The target is the leucine-rich repeat and transmembrane domain-containing protein 2-like of Octopus vulgaris, possibly just one domain of it. The binder is a nanobody, numbered sequentially rather than by an antibody scheme.

Target sequence: MFRRTMKLMLAFMLTLYLRLFSEGHAVPDFCTKCRCNEFQTQISCASLRLITVPPAIPVNVEYLNLKNNKITNIGEQVFQNLTNLKKLELRNNEIQEIDEQAFHDLTNLKEL

Starting nanobody: QVQLQESGGGLVQAGGSLRLSCAASGSVSSITNMGWYRQAPGKEREQVAGIYGNGETTYADSVKGRFTISRDNDTVYLQMNSLKPEDTAVYYCAASVYNENFDYFGGSYWGQGTQVTVSS

Predicted starting complex, target first:
């Protein structure tokens, strides 16, 4: 465990250095937490005991499933720039508050 | 069910061009996104280009400015110009469909692949 932690820190520093010399498209941490198809357009985060919506939702998402979690708040920027989103599933959460502007950028949303 | 069939691969000299085609058949009205992937021997499969339902396109950095993806209904094309030996790979067509039961979405459909070989 401890050797792995030091290896991860050194690998992070090397990765950061290599990023300065390449425009590599980082695989978002989002698709390690949630299931994404190869195009990152269909995404399921269902039943993961999430308390918040994970950050950095892939920008091309068309169908996002967040049902059966413990999400309490939907903030202003959570769905920012997701202009291709057509269906958003939020059922069976613990929603207490939704920011007025949370869905402002969702110009193609057909089902909520 | 969607079936994908690639064509247009072959042997070409460096600096040359090829145009790949991929025709979809079956339940094609459900297709949302189409794209091209490639796999060279001993390497992981990588996305080369994608075309999304809104018409937006994306490209791997290694092919930007040389390759162009386009779509006409249920057929997707990849125009490959200024080919390099590094582009040698099996090229796969892929398509995604909308799955109403997306807790367990069906993922993507894949063609059988077409070999592209670029000689120096």
């Amino acid at each position: 465990m401890f050797r792995r932690t030091m290896k991860l820190m050194l690998a992070f520093m090397l990765t950061l250095y290599l990023r300065l010399f390449s425009e590599g498209h980082a695989v978002p941490d989002f698709c390690t937490k949630c299931r994404c198809n190869e195009f990152q357009t269909q995404i399921s985060c269902a039943s993961l005991r999430l308390i918040t919506v994970p950050p950095a939702i892939p920008v091309n998402v068309e169908y996002l499933n967040l049902k059966n979690n413990k999400i309490t708040n939907i903030g202003e920027q959570v769905f920012q720039n997701l202009t291709n989103l057509k269906k958003l599933e939020l059922r069976n959460n613990e929603i207490q508050e939704i920011d007025e502007q949370a869905f402002h950028d969702l110009t193609n949303l057909k089902e909520l | 069910q969607v079936q994908l069939q690639e064509s247009g691969g072959g042997l070409v000299q460096a600096g040359g061009s090829l145009r790949l085609s991929c025709a979809a058949s079956g339940s094609v009205s459900s297709i949302t996104n189409m794209g091209w992937y490639r796999q060279a021997p001993g390497k992981e499969r990588e996305q080369v280009a994608g075309i999304y339902g809104n018409g937006e396109t994306t490209y791997a950095d290694s092919v930007k400015g040389r390759f162009t993806i386009s779509r006409d209904n249920d057929t997707v094309y990849l125009q490959m110009n200024s080919l390099k030996p590094e582009d040698t790979a099996v090229y796969y067509c892929a398509a995604s469909v909308y799955n109403e039961n997306f807790d367990y979405f069906g993922g993507s459909y894949w063609g059988q692949g077409t070999q592209v070989t670029v000689s120096s």

The site combines target strands, carrying Gln42 to Ser44, Tyr63 to Asn65, Lys87 and Glu89, with loops carrying Arg35 to Phe39, Thr41, Asn60, Glu62, Asn84 and Lys86. Every structure and binding outcome here is an in silico prediction, not a measurement. Each round mutates the reference, the best design so far, and is compared with it.

## Round 1: positions 52 and 95

With Y52W + A95G, computed binding goes down. In the reference, CDR2's Tyr52 rests against target Phe39 and Thr41, and CDR3's Ala95 grazes Phe39. The variant cannot be docked reliably. Tryptophan may be too bulky here, or glycine may loosen the base of CDR3.

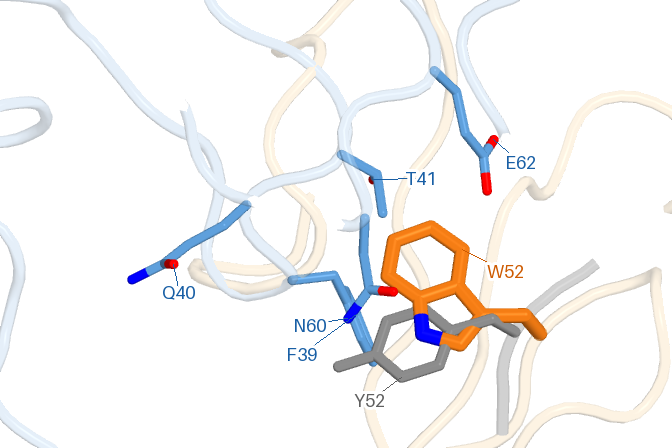
Y52W overlaid on the earlier pose near Phe39, Thr41 and Glu62, with the old side chain gray, the new one orange and target residues blue. Throughout, dashed lines are the polar contacts of just the one model drawn; the text follows the consensus of the predictions, so the two can differ.

## Round 2: positions 52 and 105

Y52L + F105P is predicted to bind more tightly and becomes the reference. Leu52 trades target Phe39 and Thr41 for Asn60. In CDR3, Pro105 keeps the phenylalanine's contacts with target Arg35, Cys36 and Asn37 and adds Gln42. Binder Asn33 and the Gly53 backbone gain hydrogen bonds to target Glu62, and framework Tyr37 meets target Phe39. Smaller side chains may let the surfaces settle closer, though neither mutation is tested alone.

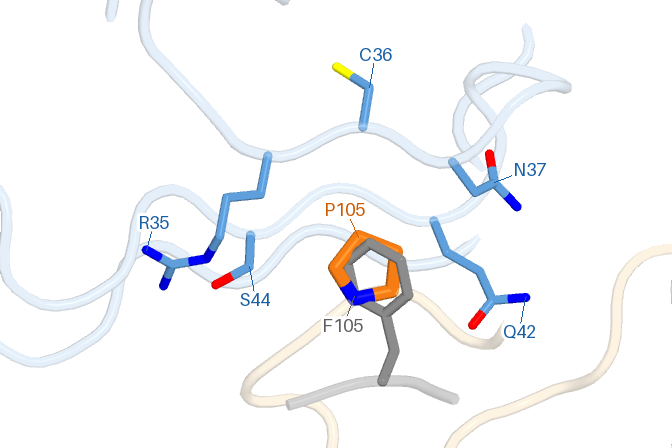
F105P beside target Arg35, Cys36, Asn37 and Gln42.

## Round 3: positions 35 and 102

G35M + F102Y sends computed binding sharply down, leaving no dependable pose. Binder Gly35 lies at the edge of target Phe39, where methionine may not fit. CDR3's Phe102 covers target Tyr63, Leu64, Asn65, Lys87 and Glu89, and an added hydroxyl could also disturb that packing.

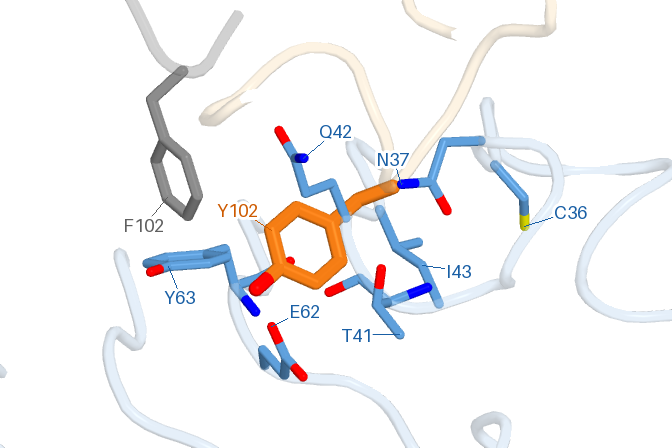
F102Y overlaid on the earlier pose near target Gln42, Ile43 and Tyr63.

## Round 4: positions 33 and 54

N33D + N54S is computed to be favorable, and both mutations carry forward. In CDR1, Asp33 still packs against target Phe39 and Thr41 and hydrogen-bonds to Thr41, but the bond to Glu62 gives way to a close approach of like charges. Binder residue 54 exchanges its hydrogen bond to target Asn84 for a backbone bond to Glu62, while Leu52 picks up target Phe39 and Thr41. Better seating of CDR2 plausibly outweighs the repulsion.

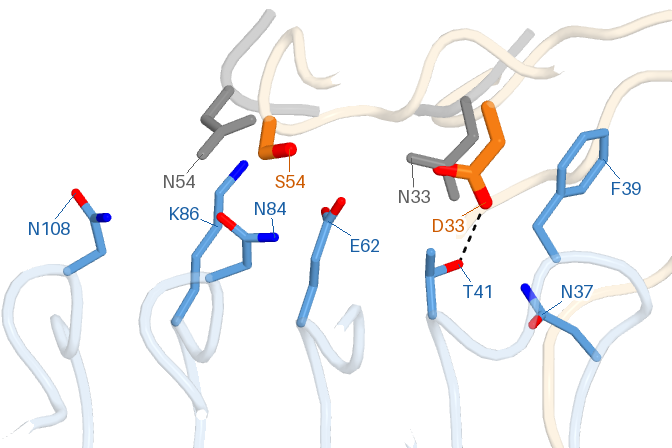
N33D + N54S with target Phe39, Thr41, Glu62 and Asn84.

## Round 5: positions 35 and 96

The G35H + S96R variant is predicted to bind far more weakly. Binder Gly35 and Ser96 both border target Phe39, and their replacements yield no trustworthy complex. Two large polar side chains probably crowd the space that the target's ring occupies.

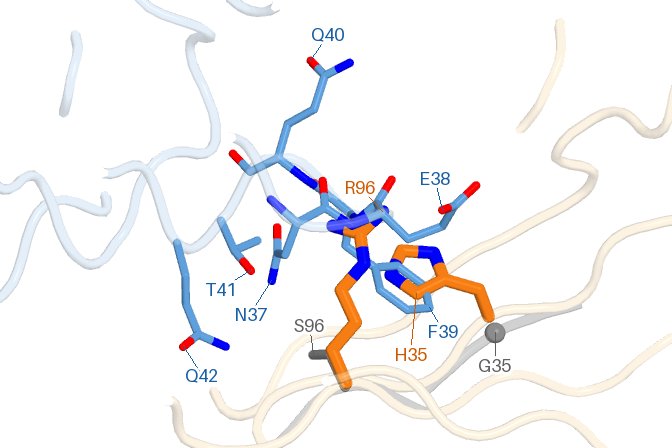
S96R + G35H overlaid on the earlier pose around target Asn37, Glu38 and Phe39.

## Round 6: positions 98 and 102

Computed binding goes up with Y98L + F102G, making this the reference. Leu98 packs on target Tyr63 as the tyrosine did. Gly102 gives up all of the phenylalanine's contacts, but binder Tyr104 now lies against target Gln42, Ile43 and Tyr63. Binder Asn99 loses its backbone bond to target Gln42, and Asp103 loses its backbone bond to target Ser44 and its salt bridge to Lys67. A flexible glycine may let CDR3 rearrange so that a different aromatic ring covers the strands.

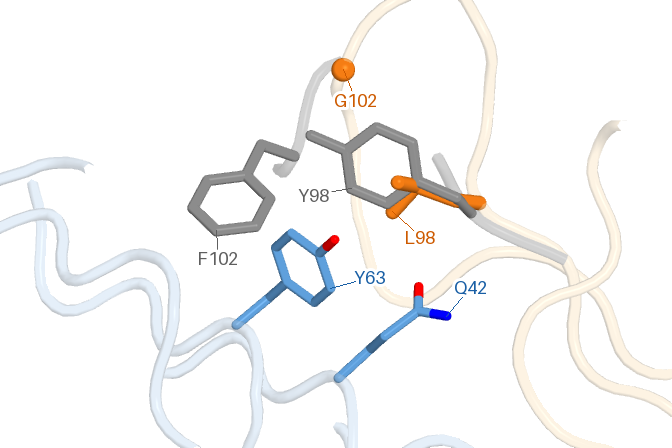
F102G + Y98L near target Gln42 and Tyr63, with the old binder laid onto the new pose.

## Round 7: positions 94 and 105

A94K + P105N is computed to be strongly unfavorable, and no clear binding mode emerges. In the reference, Ala94 touches target Phe39, and Pro105 fits against target Arg35 to Asn37 and Gln42. Lysine would put a long, charged chain in a snug nonpolar contact, while asparagine lacks proline's rigidity. Either could be responsible.

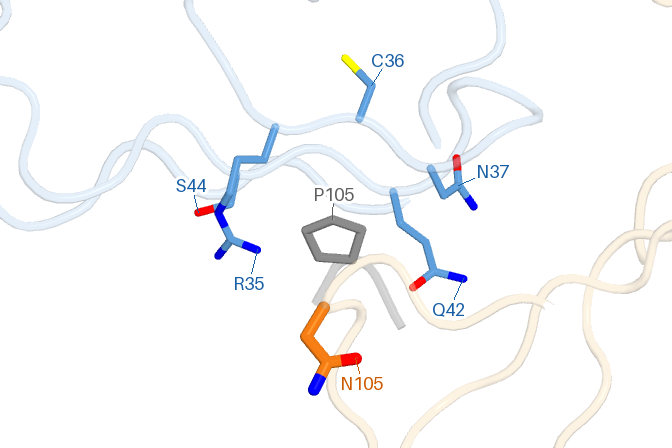
P105N overlaid on the earlier pose beside target Arg35, Cys36, Asn37 and Gln42.

## Round 8: positions 53 and 104

For G53N + Y104G, computed binding drops steeply. The reference's Tyr104 packs across target Gln42, Ile43, Tyr63, Leu64, Asn65 and Glu89, hydrogen-bonding to Glu89 and the backbone of Leu64 and Asn65. Glycine offers no side chain for this, which likely helps explain why the pose becomes uncertain. Asn53 also adds bulk where the binder's glycine skims target Glu62 and Lys86.

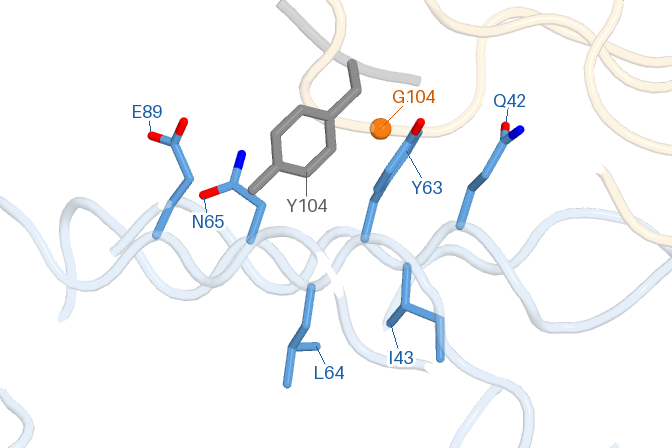
Y104G with target Gln42, Ile43, Tyr63, Leu64, Asn65 and Glu89.

## Round 9: positions 54 and 104

S54Y + Y104T is predicted to bind much more weakly. Tyr54 leans on target Glu62 and Lys86 but loses the serine's backbone bond to Glu62 and its contact with Asn84. Thr104 leaves the strands for target Arg35. Binder Asn99 regains its bond to target Gln42, and Glu100 reaches target Tyr63 while nearing the like-charged Glu111. These contacts appear to be a poor substitute for Tyr104's network.

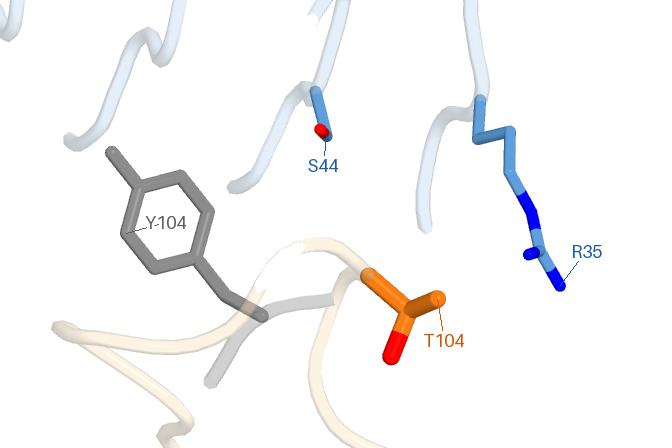
Y104T near target Arg35 and Ser44, with the old binder laid onto the new pose.

## Round 10: positions 33 and 53

D33W + G53R lowers computed binding greatly. Trp33 packs more widely and hydrogen-bonds to target Glu62, but drops the aspartate's bonds to target Asn37 and Thr41. Arg53 finds no lasting partner. The pose shifts: despite new contacts elsewhere, binder Leu52 leaves target Phe39 and Thr41, and binder Tyr37 loses its bond to the target's Glu38 backbone. The added bulk seems to displace the nanobody.

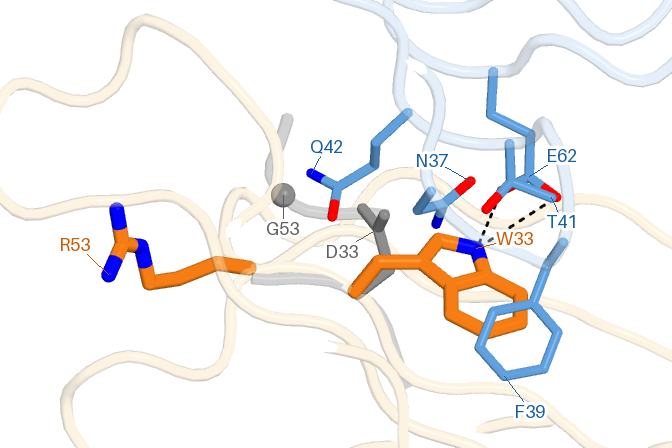
D33W + G53R near target Phe39, Thr41 and Glu62, with the old binder laid onto the new pose.

## Round 11: positions 53 and 97

G53Y + V97L is computed to be highly unfavorable. Locally little changes: Tyr53 only brushes target Glu62 and Lys86, and Leu97 keeps the backbone bond to target Gln42. However, binder Ala94 loses target Phe39, and Tyr104 loses its bonds to the backbone of target Leu64 and Asn65. The cost may lie there, though the contacts do not show which mutation causes it.

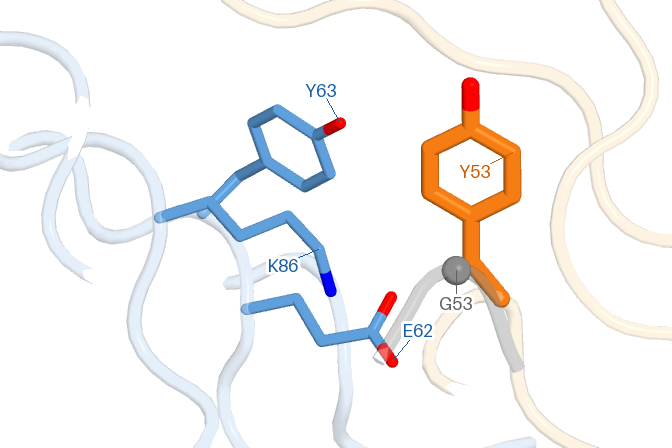
G53Y beside target Glu62, Tyr63 and Lys86.

## Round 12: positions 35 and 104

Computed binding falls a long way with G35N + Y104L, and the complex cannot be placed with confidence. Leu104 is hydrophobic but cannot make the tyrosine's side-chain hydrogen bonds to the target strands. Asn35, like methionine and histidine before it, may crowd target Phe39.

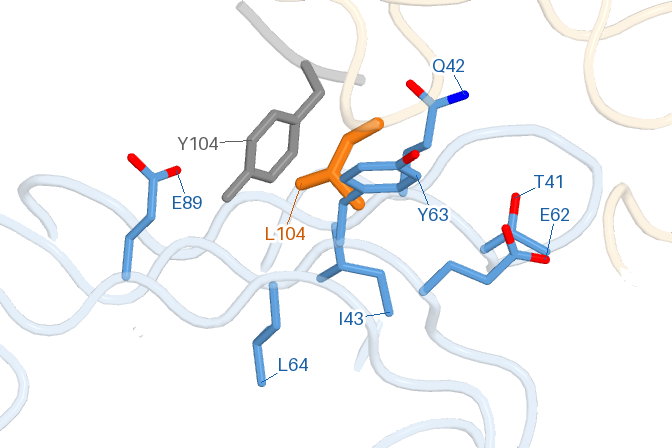
Y104L overlaid on the earlier pose near target Ile43, Tyr63, Leu64 and Glu89.

## Round 13: positions 54 and 106

S54E + G106S is predicted to bind far more weakly, with no reliable pose. Glu54 would bring a negative charge next to target Glu62, which the serine's backbone bonds to. Binder Gly106 makes a backbone bond to target Gln42, perhaps in a geometry that serine cannot easily adopt.

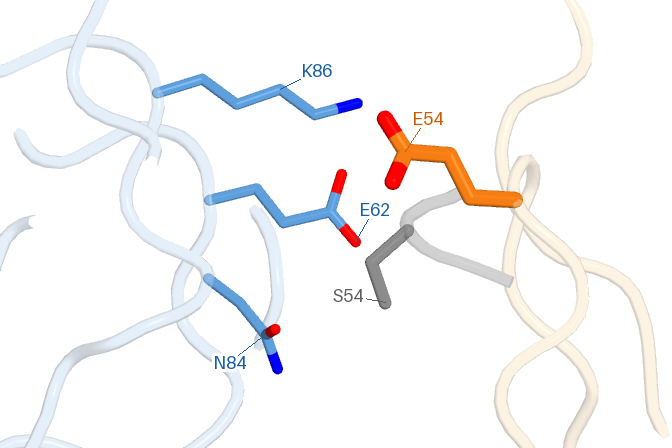
S54E overlaid on the earlier pose near target Glu62, Asn84 and Lys86.

## Round 14: positions 33 and 53

D33I + G53Y brings a large decline in computed binding and an unresolved pose. Isoleucine cannot reproduce Asp33's hydrogen bonds to target Asn37 and Thr41. Tyr53 again places a large ring where the reference has only glycine beside target Glu62, so both mutations are suspect.

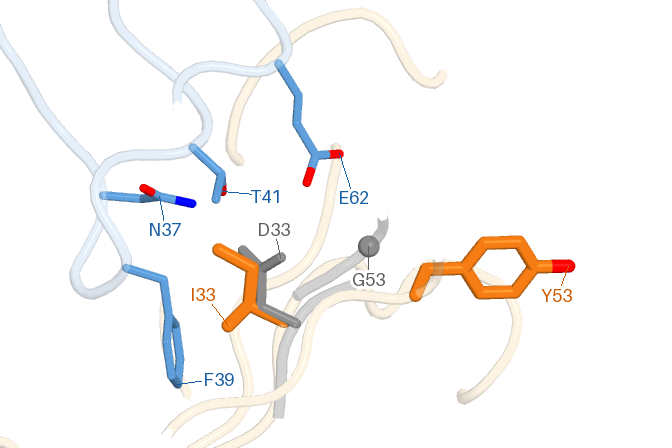
D33I + G53Y overlaid on the earlier pose near target Asn37, Phe39, Thr41 and Glu62.

## Round 15: positions 96 and 104

S96G + Y104H is computed to be very unfavorable and gives no convincing complex. Gly96 removes a side chain that packs against target Phe39. His104 remains aromatic, but is probably too short to span the strands and reach target Glu89 as tyrosine does.

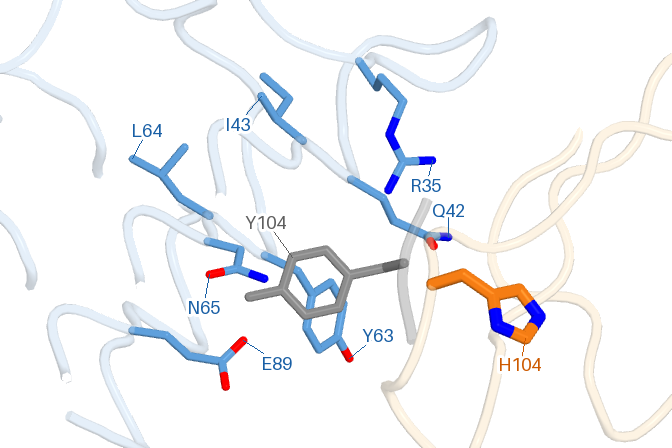
Y104H overlaid on the earlier pose near target Gln42, Tyr63, Asn65 and Glu89.

## Round 16: positions 57 and 108

T57L + S108D is predicted to bind more tightly and takes over as the reference. CDR2 position 57 has no stable target contact before or after. In CDR3, Ser108 barely reaches target Glu38, whereas Asp108 packs against target Asn37 and Glu38 and hydrogen-bonds to the Glu38 backbone, despite the like charge. Binder Thr32 also gains a bond to target Gln42. The contacts point toward Asp108, but an indirect effect of Leu57 cannot be excluded.

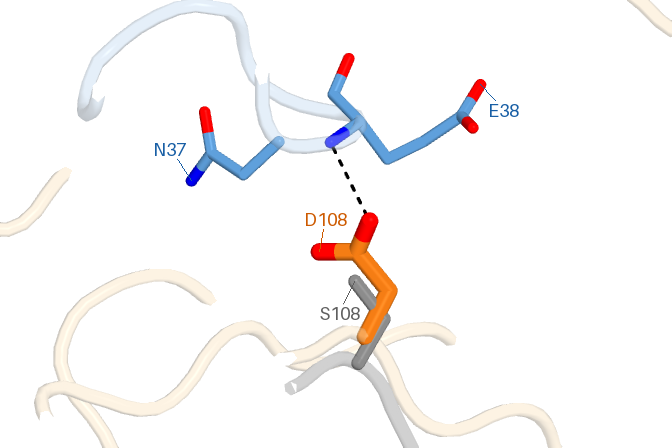
S108D beside target Asn37 and Glu38.

## Round 17: positions 100 and 104

With E100D + Y104E, computed binding goes down. Glu104 abandons the strands for a salt bridge with target Arg35. Asp100, unlike the glutamate it replaces, packs on target Tyr63 and makes a backbone bond to Lys87. Binder Asn99 and Asp103 recover the contacts lost in round 6, while Thr32 loses target Gln42. This alternative arrangement may soften the loss of Tyr104 without making up for it.

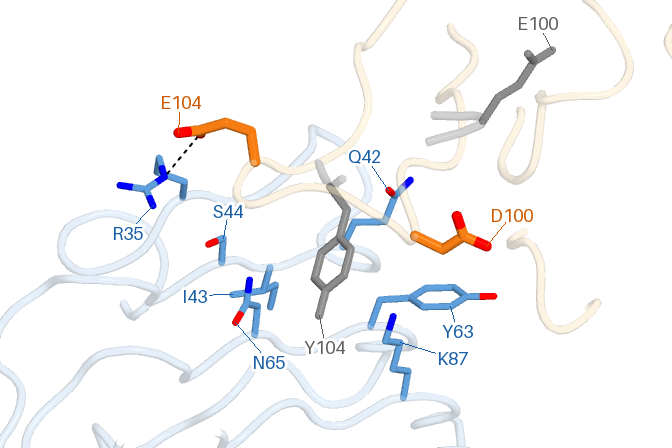
Y104E + E100D with target Arg35, Tyr63, Asn65 and Lys87.

## The resulting design

The best design is the round 16 reference, carrying N33D + Y52L + N54S + T57L + Y98L + F102G + P105's proline from F105P + S108D. It is predicted to bind far more tightly than the start, with a confidently modelled interface.

Final nanobody: QVQLQESGGGLVQAGGSLRLSCAASGSVSSITDMGWYRQAPGKEREQVAGILGSGELTYADSVKGRFTISRDNDTVYLQMNSLKPEDTAVYYCAASVLNENGDYPGGDYWGQGTQVTVSS

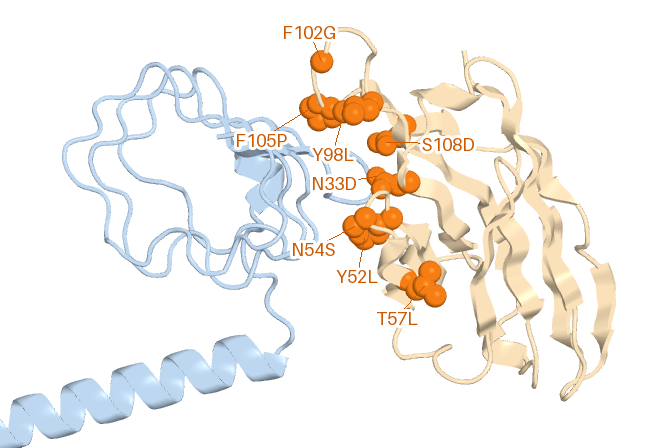
The whole final complex, with the target pale blue, the binder pale orange and side chains that differ from the start as orange spheres.

## What this target wants

The predictions favor a close fit around target Phe39, built from binder Asp33, Tyr37, Leu52, Ala94 and Ser96, with glycine at 35. On the strands they favor Tyr104, whose ring packs broadly and whose hydrogen bonds reach target Leu64, Asn65 and Glu89, accompanied by Leu98 against target Tyr63 and a flexible Gly102. Compact Pro105 covers the target's Arg35 to Asn37 stretch.

Hydrogen bonds involving backbone hold much of the rest: binder Val97 and Gly106 to target Gln42, Gly53 and Ser54 to target Glu62, and Tyr37 and Asp108 to target Glu38. Short acidic side chains at binder 33 and 108 are tolerated near target glutamates, where they also form hydrogen bonds.

Since mutations always come in pairs, individual effects remain inferences. With that caveat, the predictions favor avoiding any side chain at binder 35 or 53, large or nonpolar replacements at 33, bulky or charged residues at 54, 94 and 96, and any replacement of Tyr104.